Mutating a nanobody against a putative Pectinatus phage protein

Target, the putative phage protein (predicted DNA packaging) from Pectinatus: MIVEITETKTYLRVDGDYDDALIKGLMLAGQEICLGILRVEESEADAKNEQLRTAIFYAVSYLYEHREEADHAALVRTLKALLSSIRKEAF

Starting nanobody, numbered sequentially along the chain: QVQLVESGGGLVQPGGSLRLSCAASGIRFLILEAGWYRQAPGKQRELVARSNLVGTTNYADSVKGRFTISRDNDKSTVYLQMNSLKPEDTAVYYCNIDYLDIDTEEEGNSWGQGTQVTVSS

All structures and binding effects described here were computed, and none was measured.

1. The E105D variant, mutated in CDR3, underperformed its parent, the starting design, in predicted binding. The glutamate had rested against target R77 and formed salt bridges with R77 and K80, whereas the variant could not be placed reliably on the target. Aspartate keeps the charge but is a methylene shorter, so it may have struggled to reach both basic side chains.

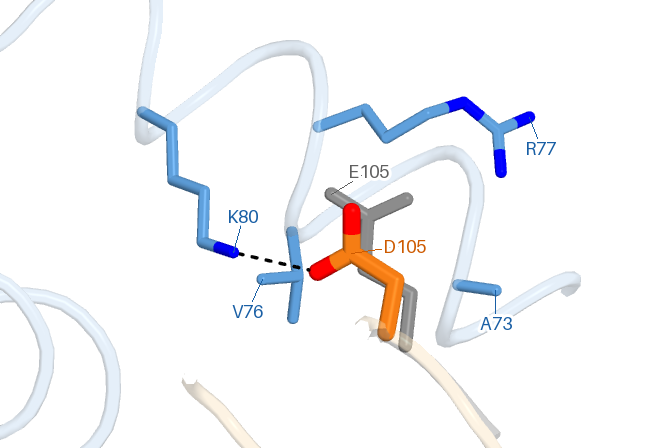
E105D near target A73, V76, R77 and K80, with the old side chain in gray, the new one in orange and target residues in blue. Dashes in these pictures mark polar contacts in a single prediction; only those that persist from model to model count as bonds in the text.

2. Our calculations indicated that L32F/L53M/V54T was roughly neutral toward complex formation, so the parent stayed. In CDR1, F32 lay against target H72 as the leucine had. In CDR2, M53 exchanged target A29 and L63 for I33, while T54 kept target L26 and added R67. These positions seemed to allow some change in shape, although gains and losses could have cancelled.

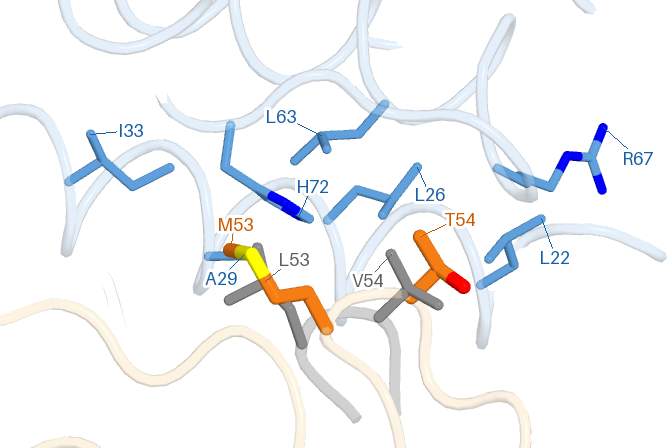
L53M and V54T with target L26, A29, I33, L63 and R67.

3. Introduced into CDR3, D101L improved the predicted affinity, and this variant became the parent. Neither residue had a steady target contact, so direct interactions did not explain the gain. Elsewhere, binder T56 gained a hydrogen bond to target E68, binder R28 traded its hydrogen bond to target G36 for packing, and CDR2 lost contact with target L26 and A29. Removing a charge from this very acidic CDR3 may have changed how the loop sat.

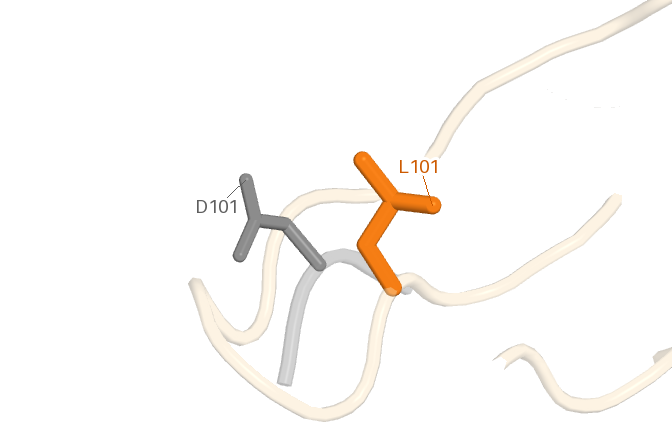
D101L, with no target residue close enough to be drawn.

4. The R28K/L100Y/E105V variant fell far below the parent in predicted binding and had no dependable bound model. In the parent, R28 of CDR1 had lain against target G36 and R39, L100 of CDR3 had covered target H72, A73 and V76, and E105 had paired with target R77 and K80. With all these sites changed together, the variant could not show which mattered most.

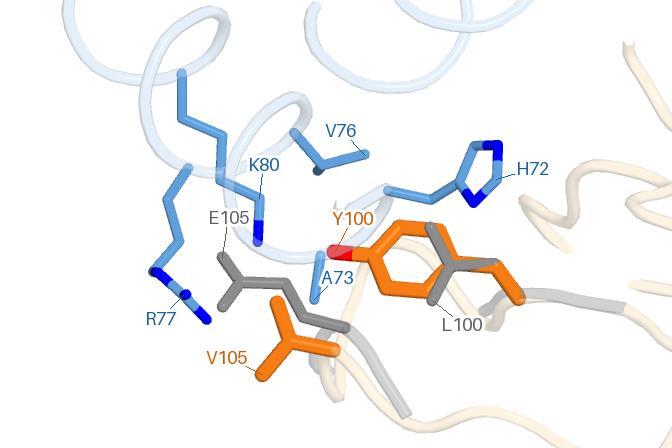
E105V and L100Y laid onto the parent's pose, beside target H72, A73, V76, R77 and K80.

5. The calculations indicated that L32N/L53F/V54N strongly disfavored complex formation. N32 still touched target H72, F53 reached target I33 and H72 as well as L63, and N54 hydrogen-bonded to the backbone of target R67. However, binder L100 lost target H72, and binder T56 lost its bond to target E68. The new contacts may have been poor compensation for replacing hydrocarbon with amides, which are costly to strip of water.

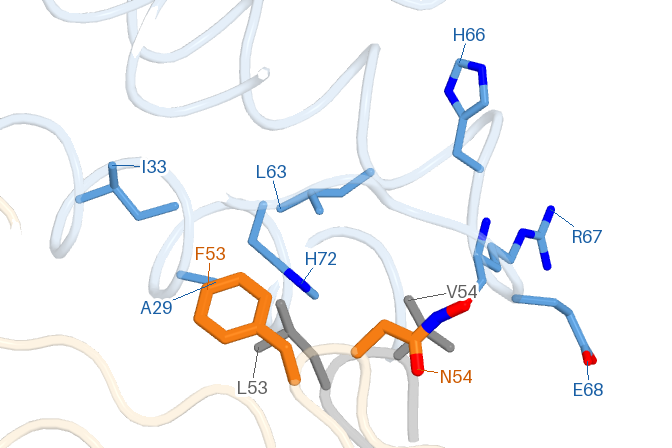
L53F and V54N with target I33, L63, R67, E68 and H72.

6. Introduced alone, L100Y severely compromised the predicted affinity. Leucine had fitted against H72, A73 and V76 on a target helix, and with tyrosine no convincing complex emerged. A rigid ring with a polar tip probably suited that patch poorly. This mutation could have been enough to account for the drop in variant 4.

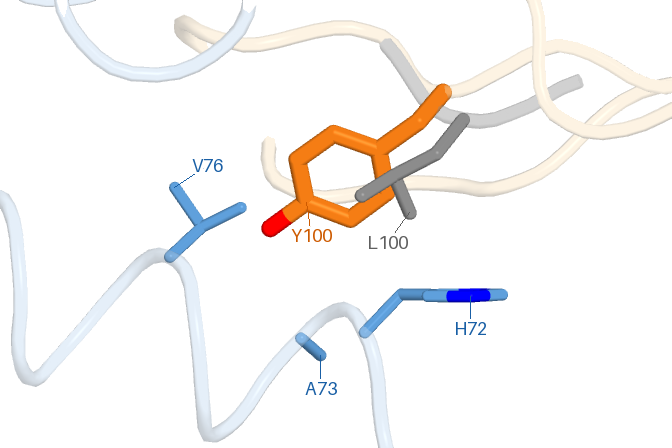
L100Y with target H72, A73 and V76.

7. The E105V variant's modelled binding underperformed the parent's. Valine made nonpolar contact with target A73, V76 and R77, but the salt bridges to R77 and K80 were gone, and CDR2 lost its packing on target L63 and R67. The likely lesson was that charge pairing at binder position 105 was worth more than a small hydrophobic contact.

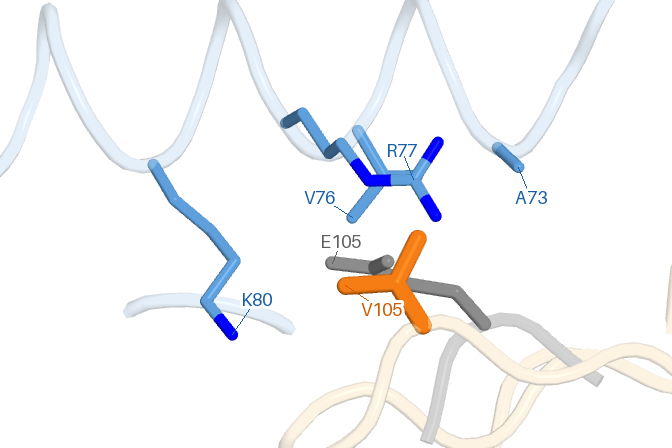
E105V with target A73, V76, R77 and K80.

8. In our calculations, L30D strongly disfavored complex formation. This CDR1 leucine had leaned on target I33, and the variant found no well-defined binding position. A carboxylate facing an isoleucine would give up hydration without gaining a partner for its charge, which plausibly explained the size of the loss.

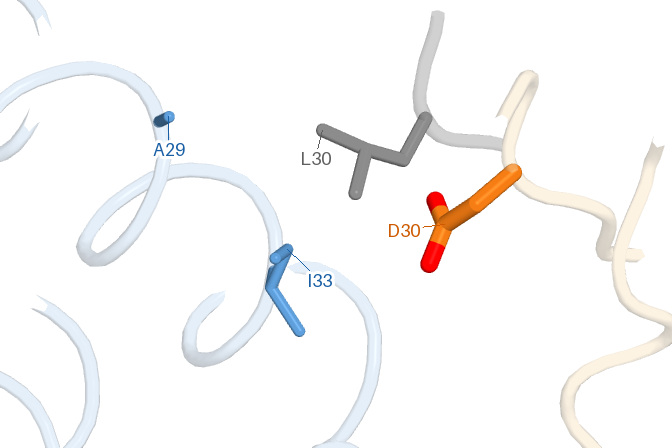
L30D with target A29 and I33.

9. Introduced together, L30I/V54I/E105Y lowered the predicted affinity. I30 retained target I33, and I54 touched target L26 in addition to R67. Y105 spread over target A73, V76, R77 and K80 and hydrogen-bonded to K80, but could not form the glutamate's salt bridges. Binder D103 also lost its salt bridge to target R39. Weaker charge pairing was a reasonable suspect, though the isoleucines were not tested separately.

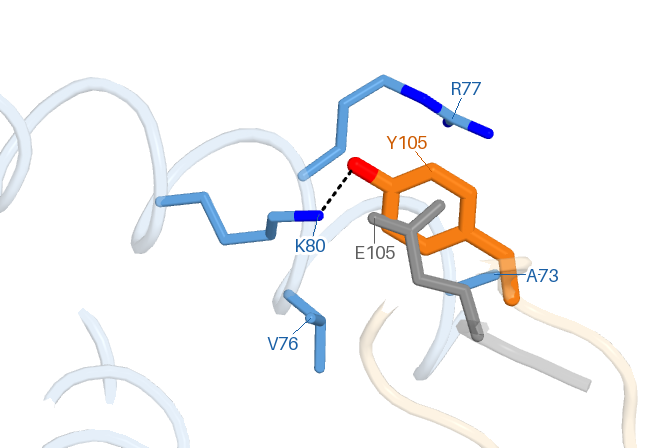
E105Y with target A73, V76, R77 and K80.

10. The N52S/I102L/E105D variant was predicted to bind far less well than the parent, and the nanobody shifted on the target. In CDR2, S52 gave up a glancing contact with target E68. In CDR3, L102 kept target G36 and the backbone hydrogen bond to K80 but lost I37. D105 formed a salt bridge with target K80 and no longer with R77, consistent with the shorter reach suspected in variant 1.

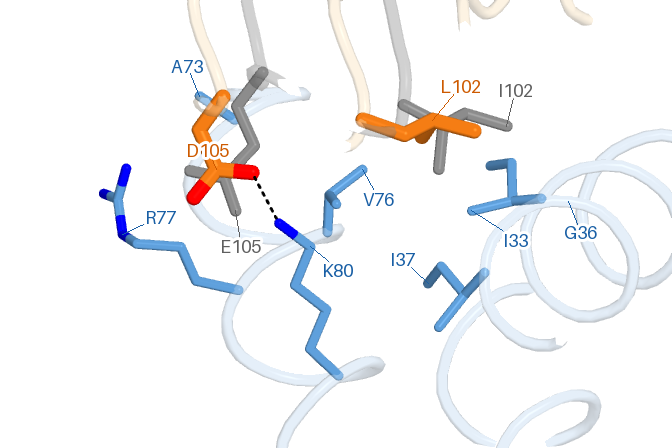
I102L and E105D with target I33, G36, I37, R77 and K80.

11. Our calculations indicated that R28Q/L100V/I102K heavily disfavored complex formation. No trustworthy pose was obtained, so any explanation rested on the parent's contacts. Valine may have been too short to cover target H72, A73 and V76, while lysine brought a charge to the nonpolar site at target G36 and I37. The effect of glutamine beside target R39 could not be separated from these.

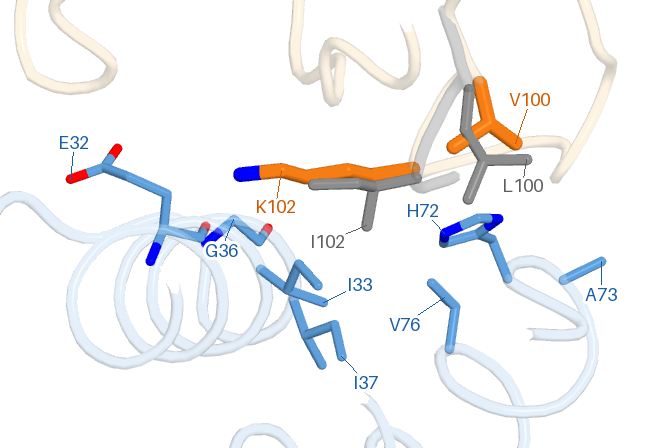
I102K and L100V laid onto the parent's pose, beside target G36, I37, H72, A73 and V76.

12. With R28K/L100P/E105I in the binder, the expected affinity was badly compromised, and the bound geometry was uncertain. Proline removed the leucine that had met target H72, A73 and V76, and may also have constrained the CDR3 backbone. Isoleucine could not pair with the charges of target R77 and K80. As in variant 4, the share due to R28K remained unknown.

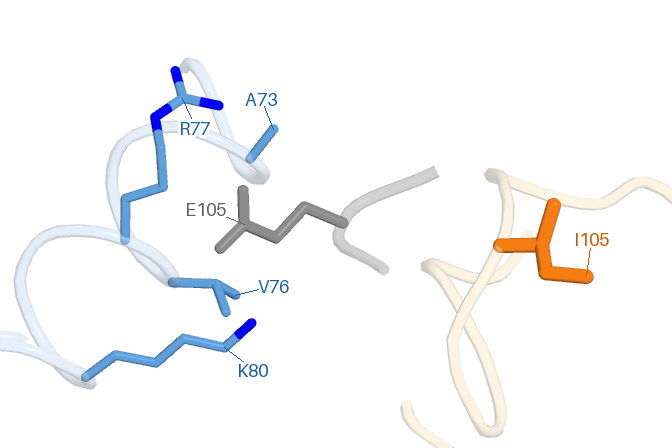
E105I laid onto the parent's pose, beside target A73, V76, R77 and K80.

13. The L53I/V54A/I102Y variant outperformed the parent in predicted binding and replaced it, carrying D101L along. Y102 preserved the packing on target G36 and I37 and the backbone hydrogen bond to K80, and extended to I33. I53 left target L63 and only grazed its surroundings, while A54 moved from target R67 to L26. Binder L30 and framework N73 gained contacts with target E32, and binder R28 regained its hydrogen bond to the target G36 backbone. Broader coverage of this helix by the ring was a plausible cause, but the CDR2 mutations may also have helped.

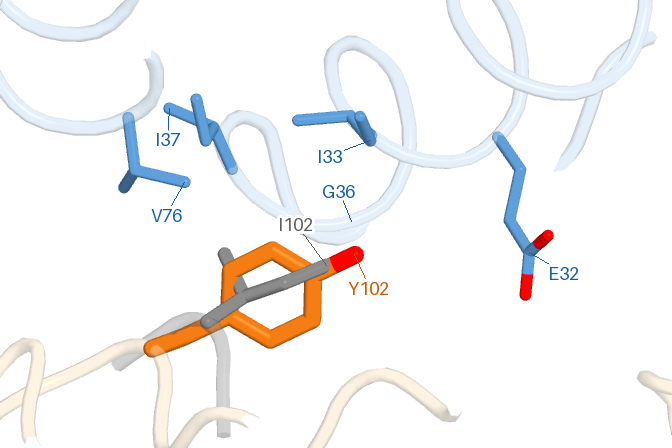
I102Y with target E32, I33, G36, I37 and V76.

14. The calculations indicated that T56I/Y102L/E107V disfavored complex formation relative to the new parent. The binder moved, with I56 of CDR2 settling on target L22 and V107 of CDR3 on target H72, A73 and V76. L102 held only target G36, losing I33, I37 and the bond to K80. Added packing and the removal of an acid near target D71 apparently failed to offset those losses.

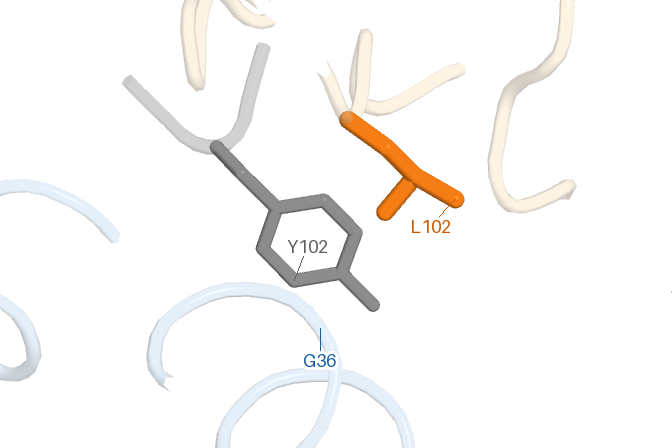
Y102L near target G36, with the parent laid onto the variant's pose.

15. Introduced into the binder, R28E/L30F/E107P gave a lower computed affinity. E28 turned a like-charge encounter with target R39 into a salt bridge, F30 kept target E32 and I33, and P107 removed the negative charge near target D71. These contacts looked favorable and did not explain the result well. Possible costs included the arginine's lost hydrogen bond to the target G36 backbone and a stiffer CDR3.

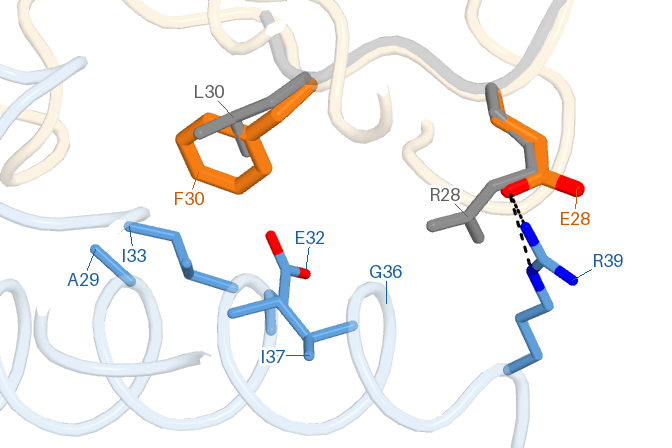
R28E and L30F with target E32, I33, G36, I37 and R39.

16. The L32F/I53V/L100E variant trailed the parent by a wide margin in predicted binding, and its placement on the target was unresolved. L32F had been tolerated in variant 2, albeit alongside other mutations, and I53 had made only faint contacts. Suspicion therefore fell mainly on E100, which put a charge where leucine had covered target H72, A73 and V76.

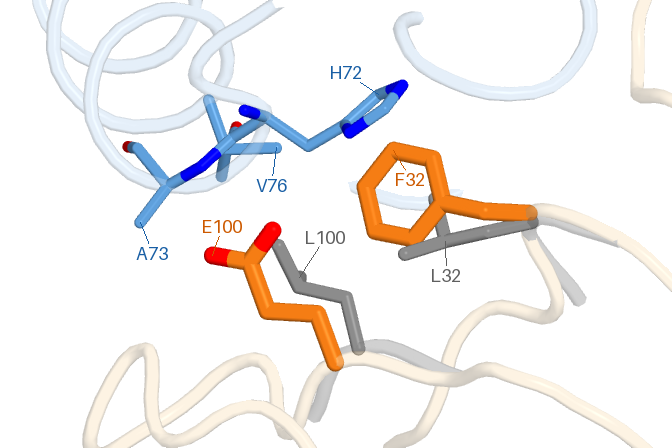
L100E and L32F laid onto the parent's pose, beside target H72, A73 and V76.

17. Our calculations indicated that L32Y/T56V/L100M disfavored complex formation. Y32 stayed on target H72 and V56 met target R67 and E68, but M100 lost target H72 while keeping A73 and V76. Binder L30 lost target E32, and binder A54 lost target L26. Even a flexible hydrophobic residue may have matched the position 100 site less well than leucine, although this variant did not isolate it.

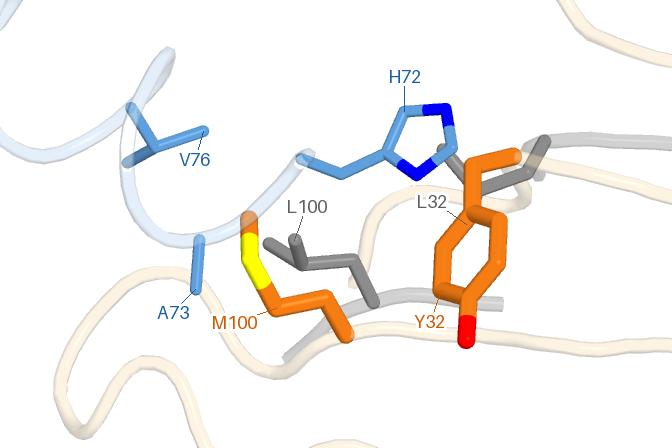
L100M and L32Y with target H72, A73 and V76.

18. Introduced on its own, L32N sharply reduced the predicted affinity. Asparagine still lay against target H72, and CDR2 gained contacts with target A29, I33 and R67, while binder L30 and A54 lost target E32 and L26, respectively. Touching the histidine was evidently not enough, and the position probably needed a nonpolar surface against the ring. This mutation could also have explained much of the loss in variant 5.

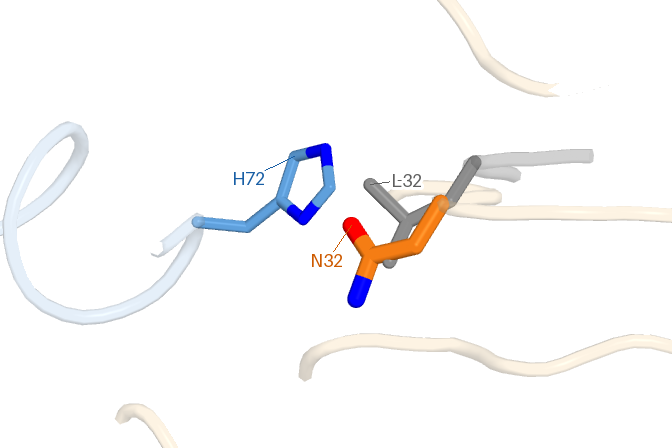
L32N with target H72.

19. The R28K/Y102D/D103S variant greatly underperformed the parent in modelled binding and sat differently on the target. Neither K28 nor D102 kept a steady contact, and S103 merely brushed target R39, with which the aspartate had formed a salt bridge. Binder L100 also came away from target H72. Losing the aromatic cover over target I33, G36 and I37 together with the neighboring polar links probably loosened this side of the interface.

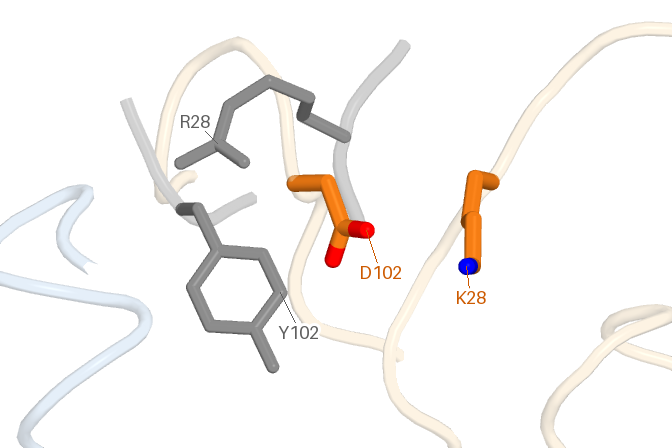
Y102D and R28K, with the parent laid onto the variant's pose and no target residue close enough to be drawn.

The best design overall was variant 13, which carried L53I/V54A/D101L/I102Y. It was predicted to bind far better than the starting nanobody, and its interface was modelled with confidence.

Final sequence: QVQLVESGGGLVQPGGSLRLSCAASGIRFLILEAGWYRQAPGKQRELVARSNIAGTTNYADSVKGRFTISRDNDKSTVYLQMNSLKPEDTAVYYCNIDYLLYDTEEEGNSWGQGTQVTVSS

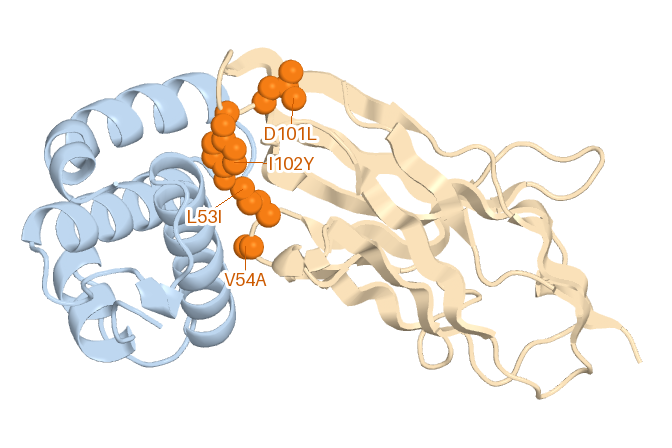
The final complex, with the target in pale blue, the binder in pale orange and the side chains of L53I/V54A/D101L/I102Y as orange spheres.

The predictions favored a binder with well-fitted hydrophobic side chains against the target's helices and acids beside its basic residues. Single mutations gave the clearest support to binder L30 on target I33, binder L32 on target H72, and binder L100 on target H72, A73 and V76. They also favored glutamate at binder position 105, apparently for having both the charge and the length to pair with target R77 and K80. Leucine was preferred to aspartate at binder position 101, despite making no steady contact.

Evidence from combined mutations was less direct. It favored binder Y102 across target I33, G36 and I37, together with I53 and A54 in CDR2, and gave no reason to replace binder R28 at the target G36 backbone or binder D103 opposite target R39. The changes to avoid in the binder were a charge at 30, a small polar residue at 32, tyrosine at 100, a shorter or uncharged residue at 105, and probably charges at 100 or 102. Extra contacts elsewhere did not rescue predicted binding once these positions were poorly matched.